The starting design was a 69-residue minibinder modelled against a DUF5615 domain-containing protein from Terriglobia.

Target sequence: MIALLLDQGLAPGAAAILRERGFDAIHVIEIGLDRADDSDILAAARLQNRTCVTLDHDFHTHLAVAGQGRPSVILLRIEGLVAAEQADLIGSICINCDALLTEGAAVSADGRSLRVRRLPLR

Starting design: QEEEEEEGPYFLLFRLLISALFKLGLSAKEVKEIVKIIKKAVEKLDEEEAIAFLKAFKKFVEEWAEAKQ

Folding the sequences together gives this model.
Amino acid sequence: MIALLLDQGLAPGAAAILRERGFDAIHVIEIGLDRADDSDILAAARLQNRTCVTLDHDFHTHLAVAGQGRPSVILLRIEGLVAAEQADLIGSICINCDALLTEGAAVSADGRSLRVRRLPLR
Amino acid sequence: QEEEEEEGPYFLLFRLLISALFKLGLSAKEVKEIVKIIKKAVEKLDEEEAIAFLKAFKKFVEEWAEAKQ
Repeated sequence: MIALLLDQGLAPGAAAILRERGFDAIHVIEIGLDRADDSDILAAARLQNRTCVTLDHDFHTHLAVAGQGRPSVILLRIEGLVAAEQADLIGSICINCDALLTEGAAVSADGRSLRVRRLPLR
Repeated sequence: QEEEEEEGPYFLLFRLLISALFKLGLSAKEVKEIVKIIKKAVEKLDEEEAIAFLKAFKKFVEEWAEAKQ
């Protein structure tokens, strides 16, 4: 099961709920990166072998420019979810895409649909 | 190589089923194994049969989770 790093767009409570369910999940606030730039967050995710979870479309641009096979990124294209709903959506993506996220993928989801691109982009 | 998958009703139904399974107190590992079995089963069905099965199974799990509360 892949490990997760949730960025500042996600509720810290979502990481806690994911941990309760047996996921290895942390939020950027837990490691002092709550005000960090996207590049620093991606670097931390790569260093710790975590999949980054974000609401920010710019993470896919950063992946494309870097041309690297990791970290994997999950982009949630839906806003306004409370922590439990975020945890549900993130957890379901992890369960459905575990092998792809382990190998290196950019995944985006809006709660009703899922799109996957293998890394590296381009 | 680029692989893009758009999956409306299946993803939504699996998402809701997974949420219900977590409400039963199952771990991520246990839920993953159940989902793997269900995915194999629905591969043998046409789309309409698969949707009907997933909806019925989700409803059963949701009712079970409610009964435990």

The binder's first two helices lay against the target helix bearing Asp88, Ser92, Ile95 and Asn96, while its N-terminal loop made a backbone hydrogen bond to Val116 on a target strand. All structures and binding outcomes here were computed, and none was measured. Each design was compared with the best sequence so far, the parent sequence, and mutations always refer to the binder.

## Design 1: Positions 5 and 7

Glutamates 5 and 7, which only grazed the target around Leu114, both became lysine. This likely left complex formation unaffected. Lys5 skimmed that leucine and Lys7 found no lasting partner, suggesting that charge mattered little here. The parent stayed.

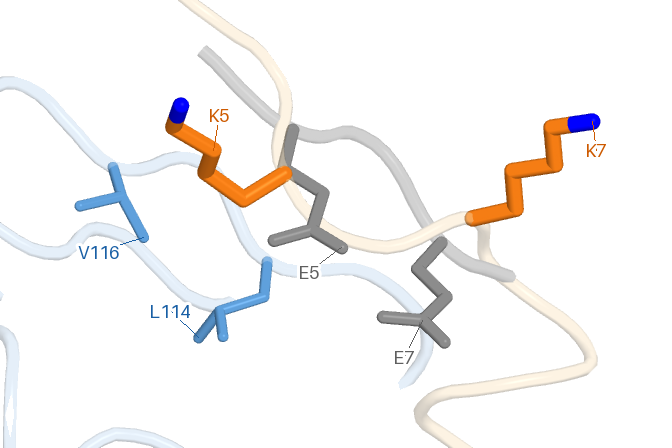
Glutamates 5 and 7 to lysine near Leu114 and Val116, with old side chains gray, new ones orange and target residues blue. Throughout, dashed lines are the polar contacts of just the one model drawn; a bond that most other predictions lack is treated as absent in the text.

## Design 2: Position 19

Serine 19 to isoleucine removed a hydrogen bond to the target's Asp88. The variant was predicted to engage the target about as strongly as the parent, and was set aside. Ile19 rested against the same aspartate, so the bond seemed dispensable.

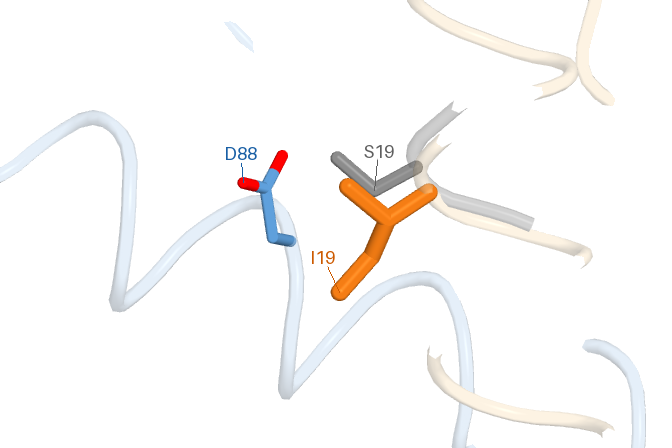
Serine 19 to isoleucine beside target Asp88.

## Design 3: Positions 11 and 22

Phenylalanines 11 and 22 both became tyrosine. Phe11 had nestled among the target's Leu89, Ile93 and Leu114, and Phe22 against its Arg21, Phe23 and Ile95. This variant was a far weaker predicted binder and was dropped. No reliable pose emerged. Burying a hydroxyl can be costly, but either site could have been responsible.

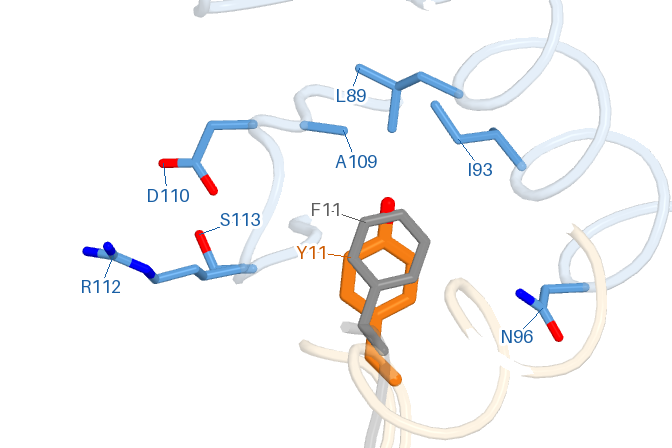
Phenylalanine 11 to tyrosine near target Leu89, Ile93 and Arg112.

## Design 4: Position 6

Glutamate 6 to leucine replaced a residue that brushed the target's Leu114 and Arg115. It produced tighter predicted binding and entered the parent sequence. Leu6 packed against the target's Leu114 and Val116 and formed a backbone hydrogen bond with Leu114. A nonpolar side chain probably helped seat the loop along this hydrophobic strand.

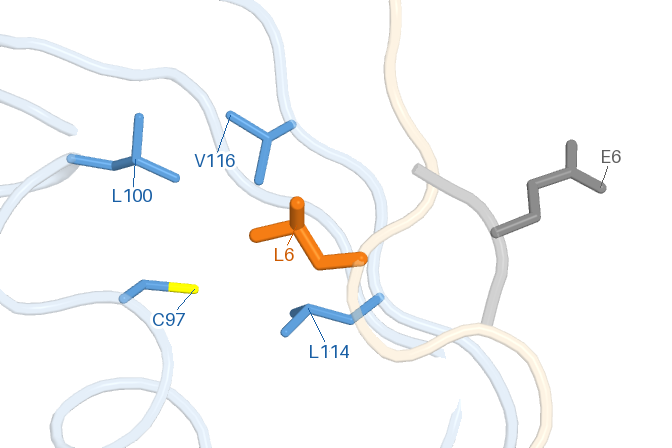
Glutamate 6 to leucine near target Leu114 and Val116, with the old binder overlaid on the new pose.

## Design 5: Positions 11 and 18

Phenylalanine 11 to aspartate came with isoleucine 18 to threonine. The old residues had touched the target around Leu89 and Leu114, and at Ser92 and Ile95, respectively. The pair hurt predicted binding and was discarded. Thr18 kept its neighbors and hydrogen-bonded to the target's Asn96, but Asp11 lost steady contact, making its lost hydrophobic packing the likelier cause.

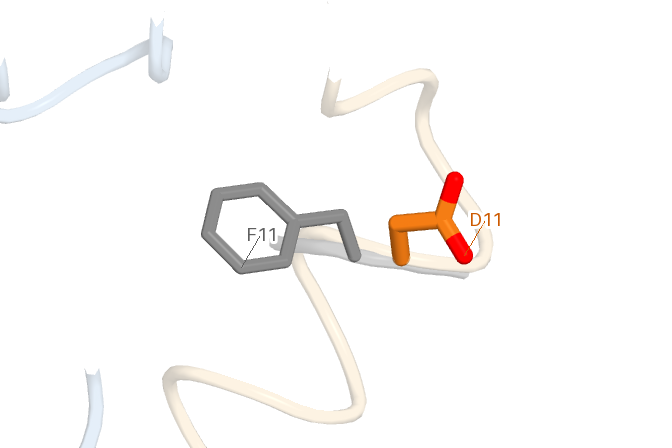
Phenylalanine 11 to aspartate, with the old binder overlaid on the new pose and no target residue close enough to draw.

## Design 6: Position 14

Phenylalanine 14 to arginine altered a residue with no steady target contact. It likely disfavored complex formation, so the parent stood. Arg14 hydrogen-bonded to the target's Asn96, but the binder's Lys39 lost its own bond there, and Leu6 stopped packing on target Leu114. In this setting, the trade was apparently unprofitable.

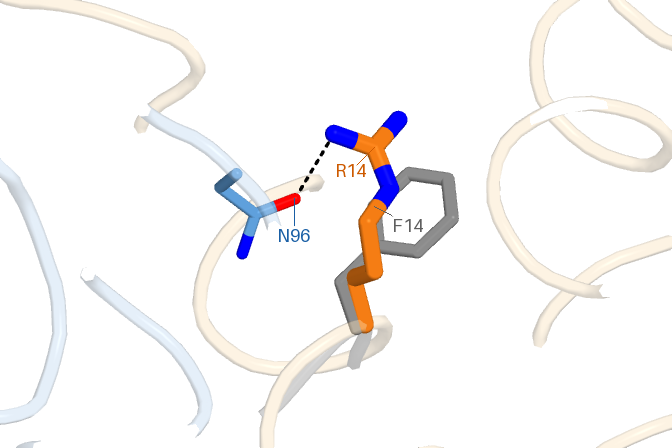
Phenylalanine 14 to arginine beside target Asn96.

## Design 7: Positions 8, 14, 15 and 18

This design combined glycine 8 to methionine, phenylalanine 14 to arginine, arginine 15 to isoleucine and isoleucine 18 to threonine. Gly8 and Phe14 had no stable partners, Arg15 touched the target's Leu89, Ser92 and Gly111, and Ile18 its Ser92 and Ile95. The variant engaged the target more strongly in the prediction and became the parent.

Arg14 and Thr18 both hydrogen-bonded to the target's Asn96, and Ile15 and Phe11 packed against it. Ile15 also made a hydrogen bond through its backbone to target Ser92, while Met8 stayed free. The helix seemed to have resettled around the asparagine, which may explain why two mutations from weaker designs worked in this company.

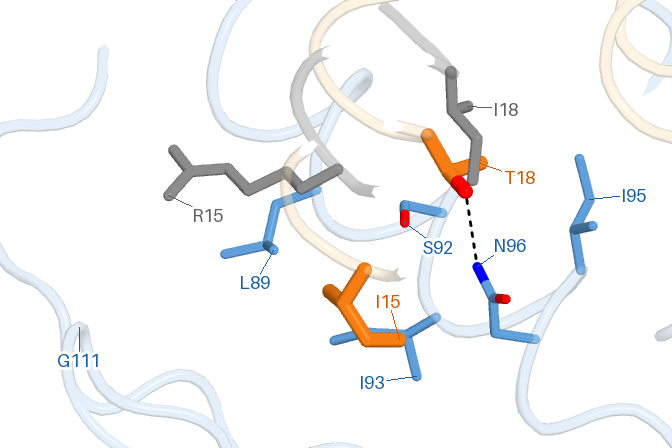
Arginine 15 to isoleucine and isoleucine 18 to threonine near target Ser92, Ile95 and Asn96.

## Design 8: Positions 4, 15, 18 and 22

The mutations were glutamate 4 to tryptophan, isoleucine 15 to tyrosine, threonine 18 to leucine and phenylalanine 22 to glutamate. On the target, the old residues had contacted the Val116 backbone, Ser92 and Asn96, and the patch around Phe23 and Ile95. The variant was a much weaker predicted binder and was abandoned. It had no dependable pose. Crowding, a lost hydrogen bond or charge on a hydrophobic patch could each have contributed.

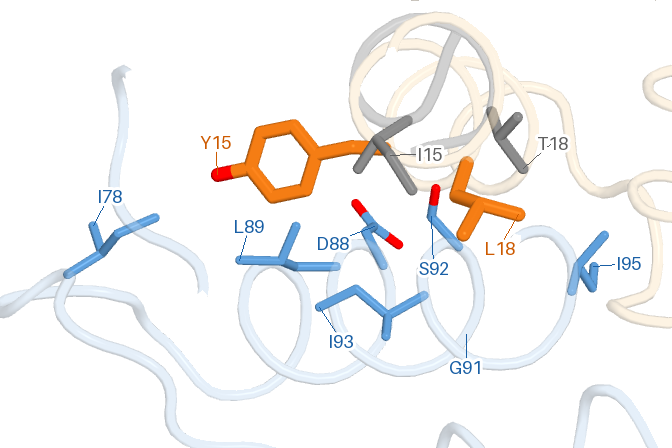
Isoleucine 15 to tyrosine and threonine 18 to leucine near target Ser92 and Ile95, overlaid on the earlier pose.

## Design 9: Positions 4, 22, 28 and 32

Glutamate 4 to histidine joined phenylalanine 22 to asparagine, alanine 28 to glutamate and lysine 32 to serine. Glu4 had bonded to the target's Val116 backbone, and the others had covered its Arg21, Phe23 and Ile95. The result was far weaker predicted binding, and the parent remained. Again no pose was trustworthy, perhaps because small or polar residues could not cover that patch.

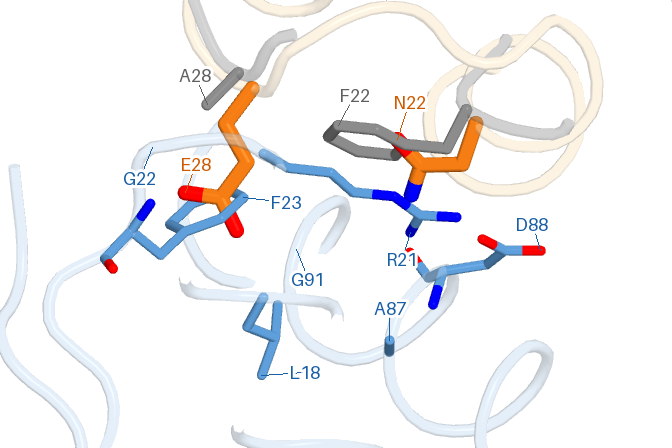
Phenylalanine 22 to asparagine and alanine 28 to glutamate near target Arg21 and Phe23, overlaid on the earlier pose.

## Design 10: Positions 3 and 19

Glutamate 3, which lay against the target's Arg115 and Arg117, became tryptophan, and serine 19, beside its Asp88, became histidine. These mutations greatly hurt predicted binding and were not kept. Trp3 spread across more of the target, reaching His60 and Val107, and His19 still touched Asp88. Losing an acid between two arginines may have outweighed the added surface.

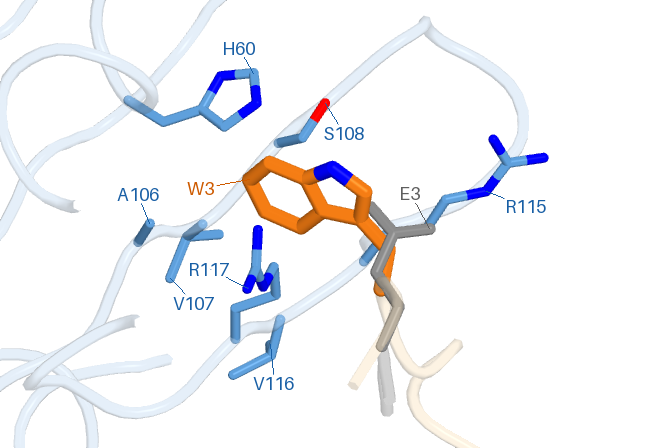
Glutamate 3 to tryptophan near target His60, Val107, Arg115 and Arg117.

## Design 11: Positions 23 and 32

Lysine 23, salt-bridged to the target's Asp88, became leucine, and lysine 32, resting on its Ile95, became arginine. Complex formation was likely unaffected, and the parent stayed. Leu23 hardly reached the aspartate, while Arg32 kept its packing and paired with target Asp98, possibly exchanging one salt bridge for another.

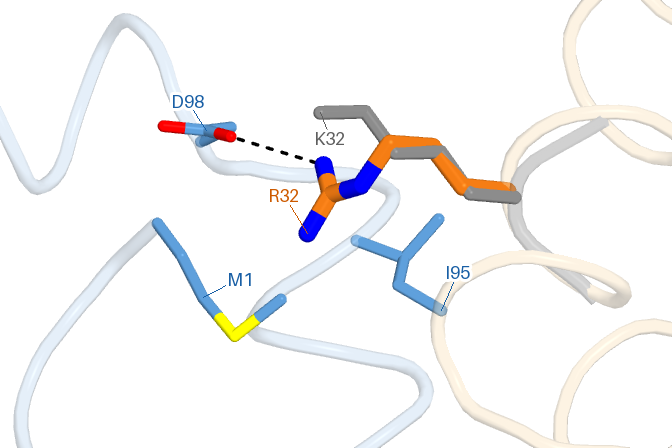
Lysine 32 to arginine near target Met1, Ile95 and Asp98.

## Design 12: Position 23

Lysine 23 to arginine changed that same partner of target Asp88 on its own. Predicted engagement roughly matched the parent's, and the mutation was left out. Arg23 only grazed the aspartate, so the salt bridge apparently contributed little.

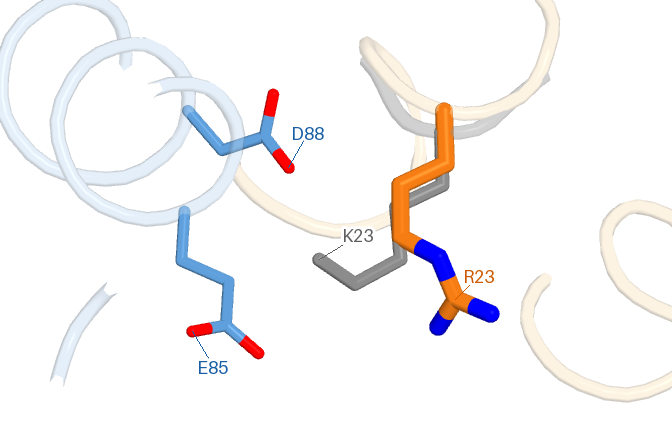
Lysine 23 to arginine near target Glu85 and Asp88.

## Design 13: Positions 12 and 19

Leucine 12 to glutamine accompanied serine 19 to tyrosine. Leu12 had touched the target's Arg112 and Ser113, and Ser19 its Asp88. This was a far weaker predicted binder and went no further. Gln12 hydrogen-bonded to the target's Leu114 backbone, and Tyr19 reached its Leu89 and Ser92. These contacts did not explain the drop, though Design 10 also had a ring at position 19.

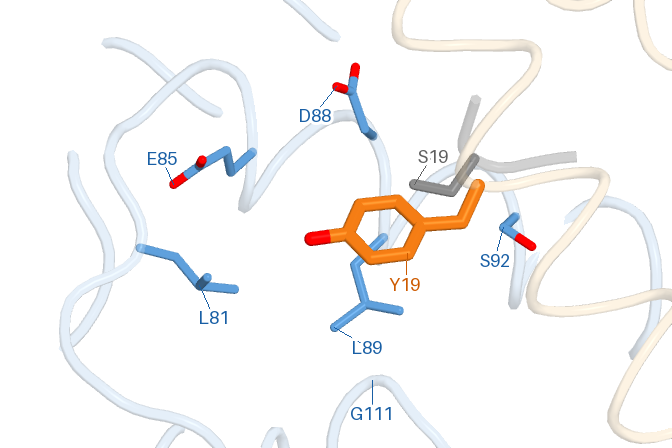
Serine 19 to tyrosine near target Asp88, Leu89 and Ser92.

## Design 14: Positions 13 and 41

Leucine 13 to histidine and alanine 41 to lysine changed two residues without steady target contacts. They produced tighter predicted binding and were carried forward. Neither new residue contacted the target consistently, although the binder's Glu5 gained packing on target Arg115. Any effect was presumably indirect.

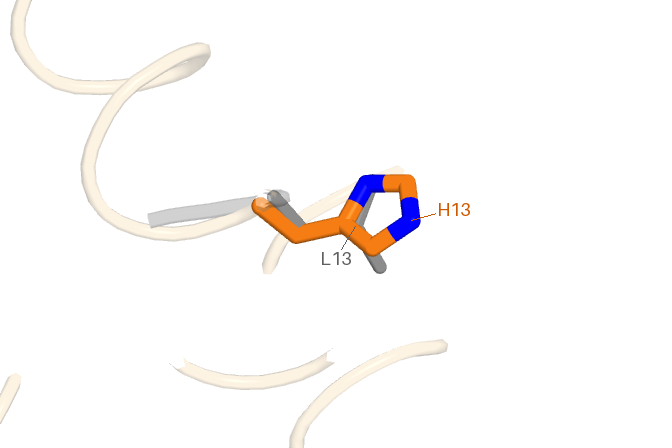
Leucine 13 to histidine, with no target residue close enough to draw.

## Design 15: Positions 5 and 28

Glutamate 5, by now salt-bridged to the target's Arg115, became leucine. So did alanine 28, which had packed on target Phe23 and shared a backbone hydrogen bond with Arg21. The pair hurt predicted binding and was dropped. Leu5 made only glancing contacts, and Leu28 touched the target's Gly22, Phe23 and Ile95 but lost the backbone bond. Since Design 1 tolerated losing Glu5, albeit in an earlier parent, bulk at position 28 was a plausible cause.

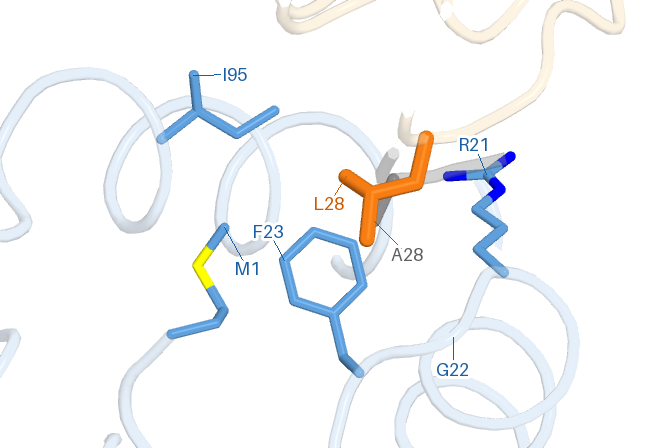
Alanine 28 to leucine near target Arg21, Gly22, Phe23 and Ile95.

## Design 16: Position 64

Tryptophan 64 to lysine altered a third-helix residue with no regular target contact. It likely left complex formation unaffected and was not adopted. Lys64 found no partner either, consistent with a site outside the interface.

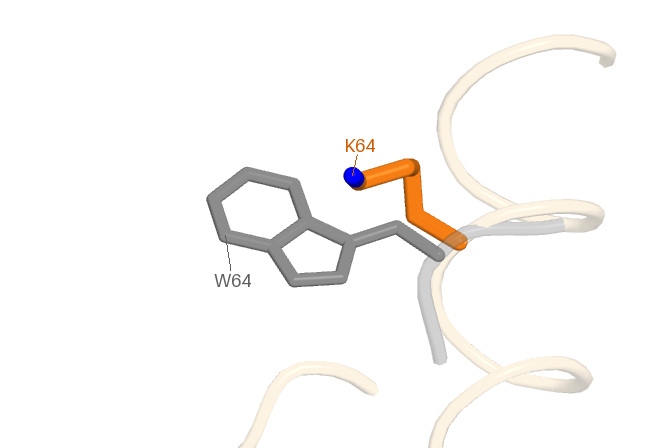
Tryptophan 64 to lysine, with no target residue close enough to draw.

## Design 17: Positions 11 and 31

Phenylalanine 11, then against the target's Asn96, Cys97 and Leu114, became leucine, and valine 31, against its Ile95, became alanine. The variant was predicted to engage the target more strongly, and both mutations were kept. Leu11 retained those neighbors, while Ala31 nearly lost contact. The binder's Met8 gained a backbone hydrogen bond with target Leu114, and Leu12 packed there too. Smaller nonpolar side chains may have let the binder settle closer, though neither mutation was tested alone.

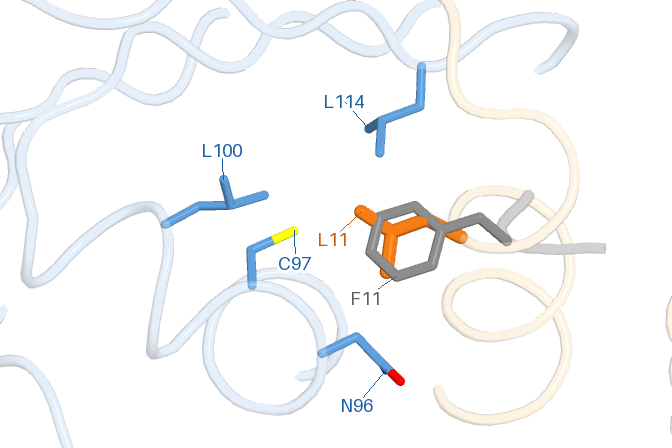
Phenylalanine 11 to leucine near target Asn96, Cys97, Leu100 and Leu114.

## What the predictions favor

Design 17 was the best overall, with far better predicted binding than the start. It accumulated the mutations of Designs 4, 7, 14 and 17.

Final design: QEEEELEMPYLLHRILLTSALFKLGLSAKEAKEIVKIIKKKVEKLDEEEAIAFLKAFKKFVEEWAEAKQ

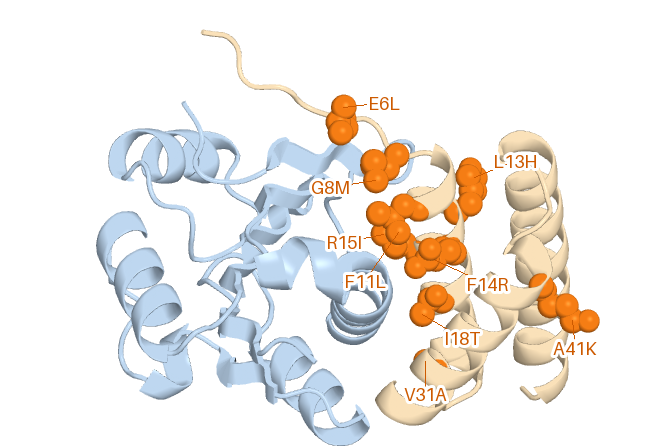
The final complex, with the target pale blue, the binder pale orange and side chains that differ from the start as orange spheres.

The predictions favored a binder loop running along the target strand, with Leu6 and Met8 making backbone hydrogen bonds to target Val116 and Leu114, and Glu3 and Glu5 pairing with target Arg117 and Arg115. On the first helix, they favored nonpolar side chains at 11, 12 and 15 against the target's Leu114, together with hydrogen-bonding residues at 14 and 18 facing its Asn96. Phe22 and a small residue at 28 covered the target's Phe23, while Lys32 and Val35 lay on its Ile95. Positions 23 and 64 tolerated change.

The features to avoid, all inferred from combined mutations, were polar groups at 11 or 22, rings at 3 or 19, and bulk or charge at 28.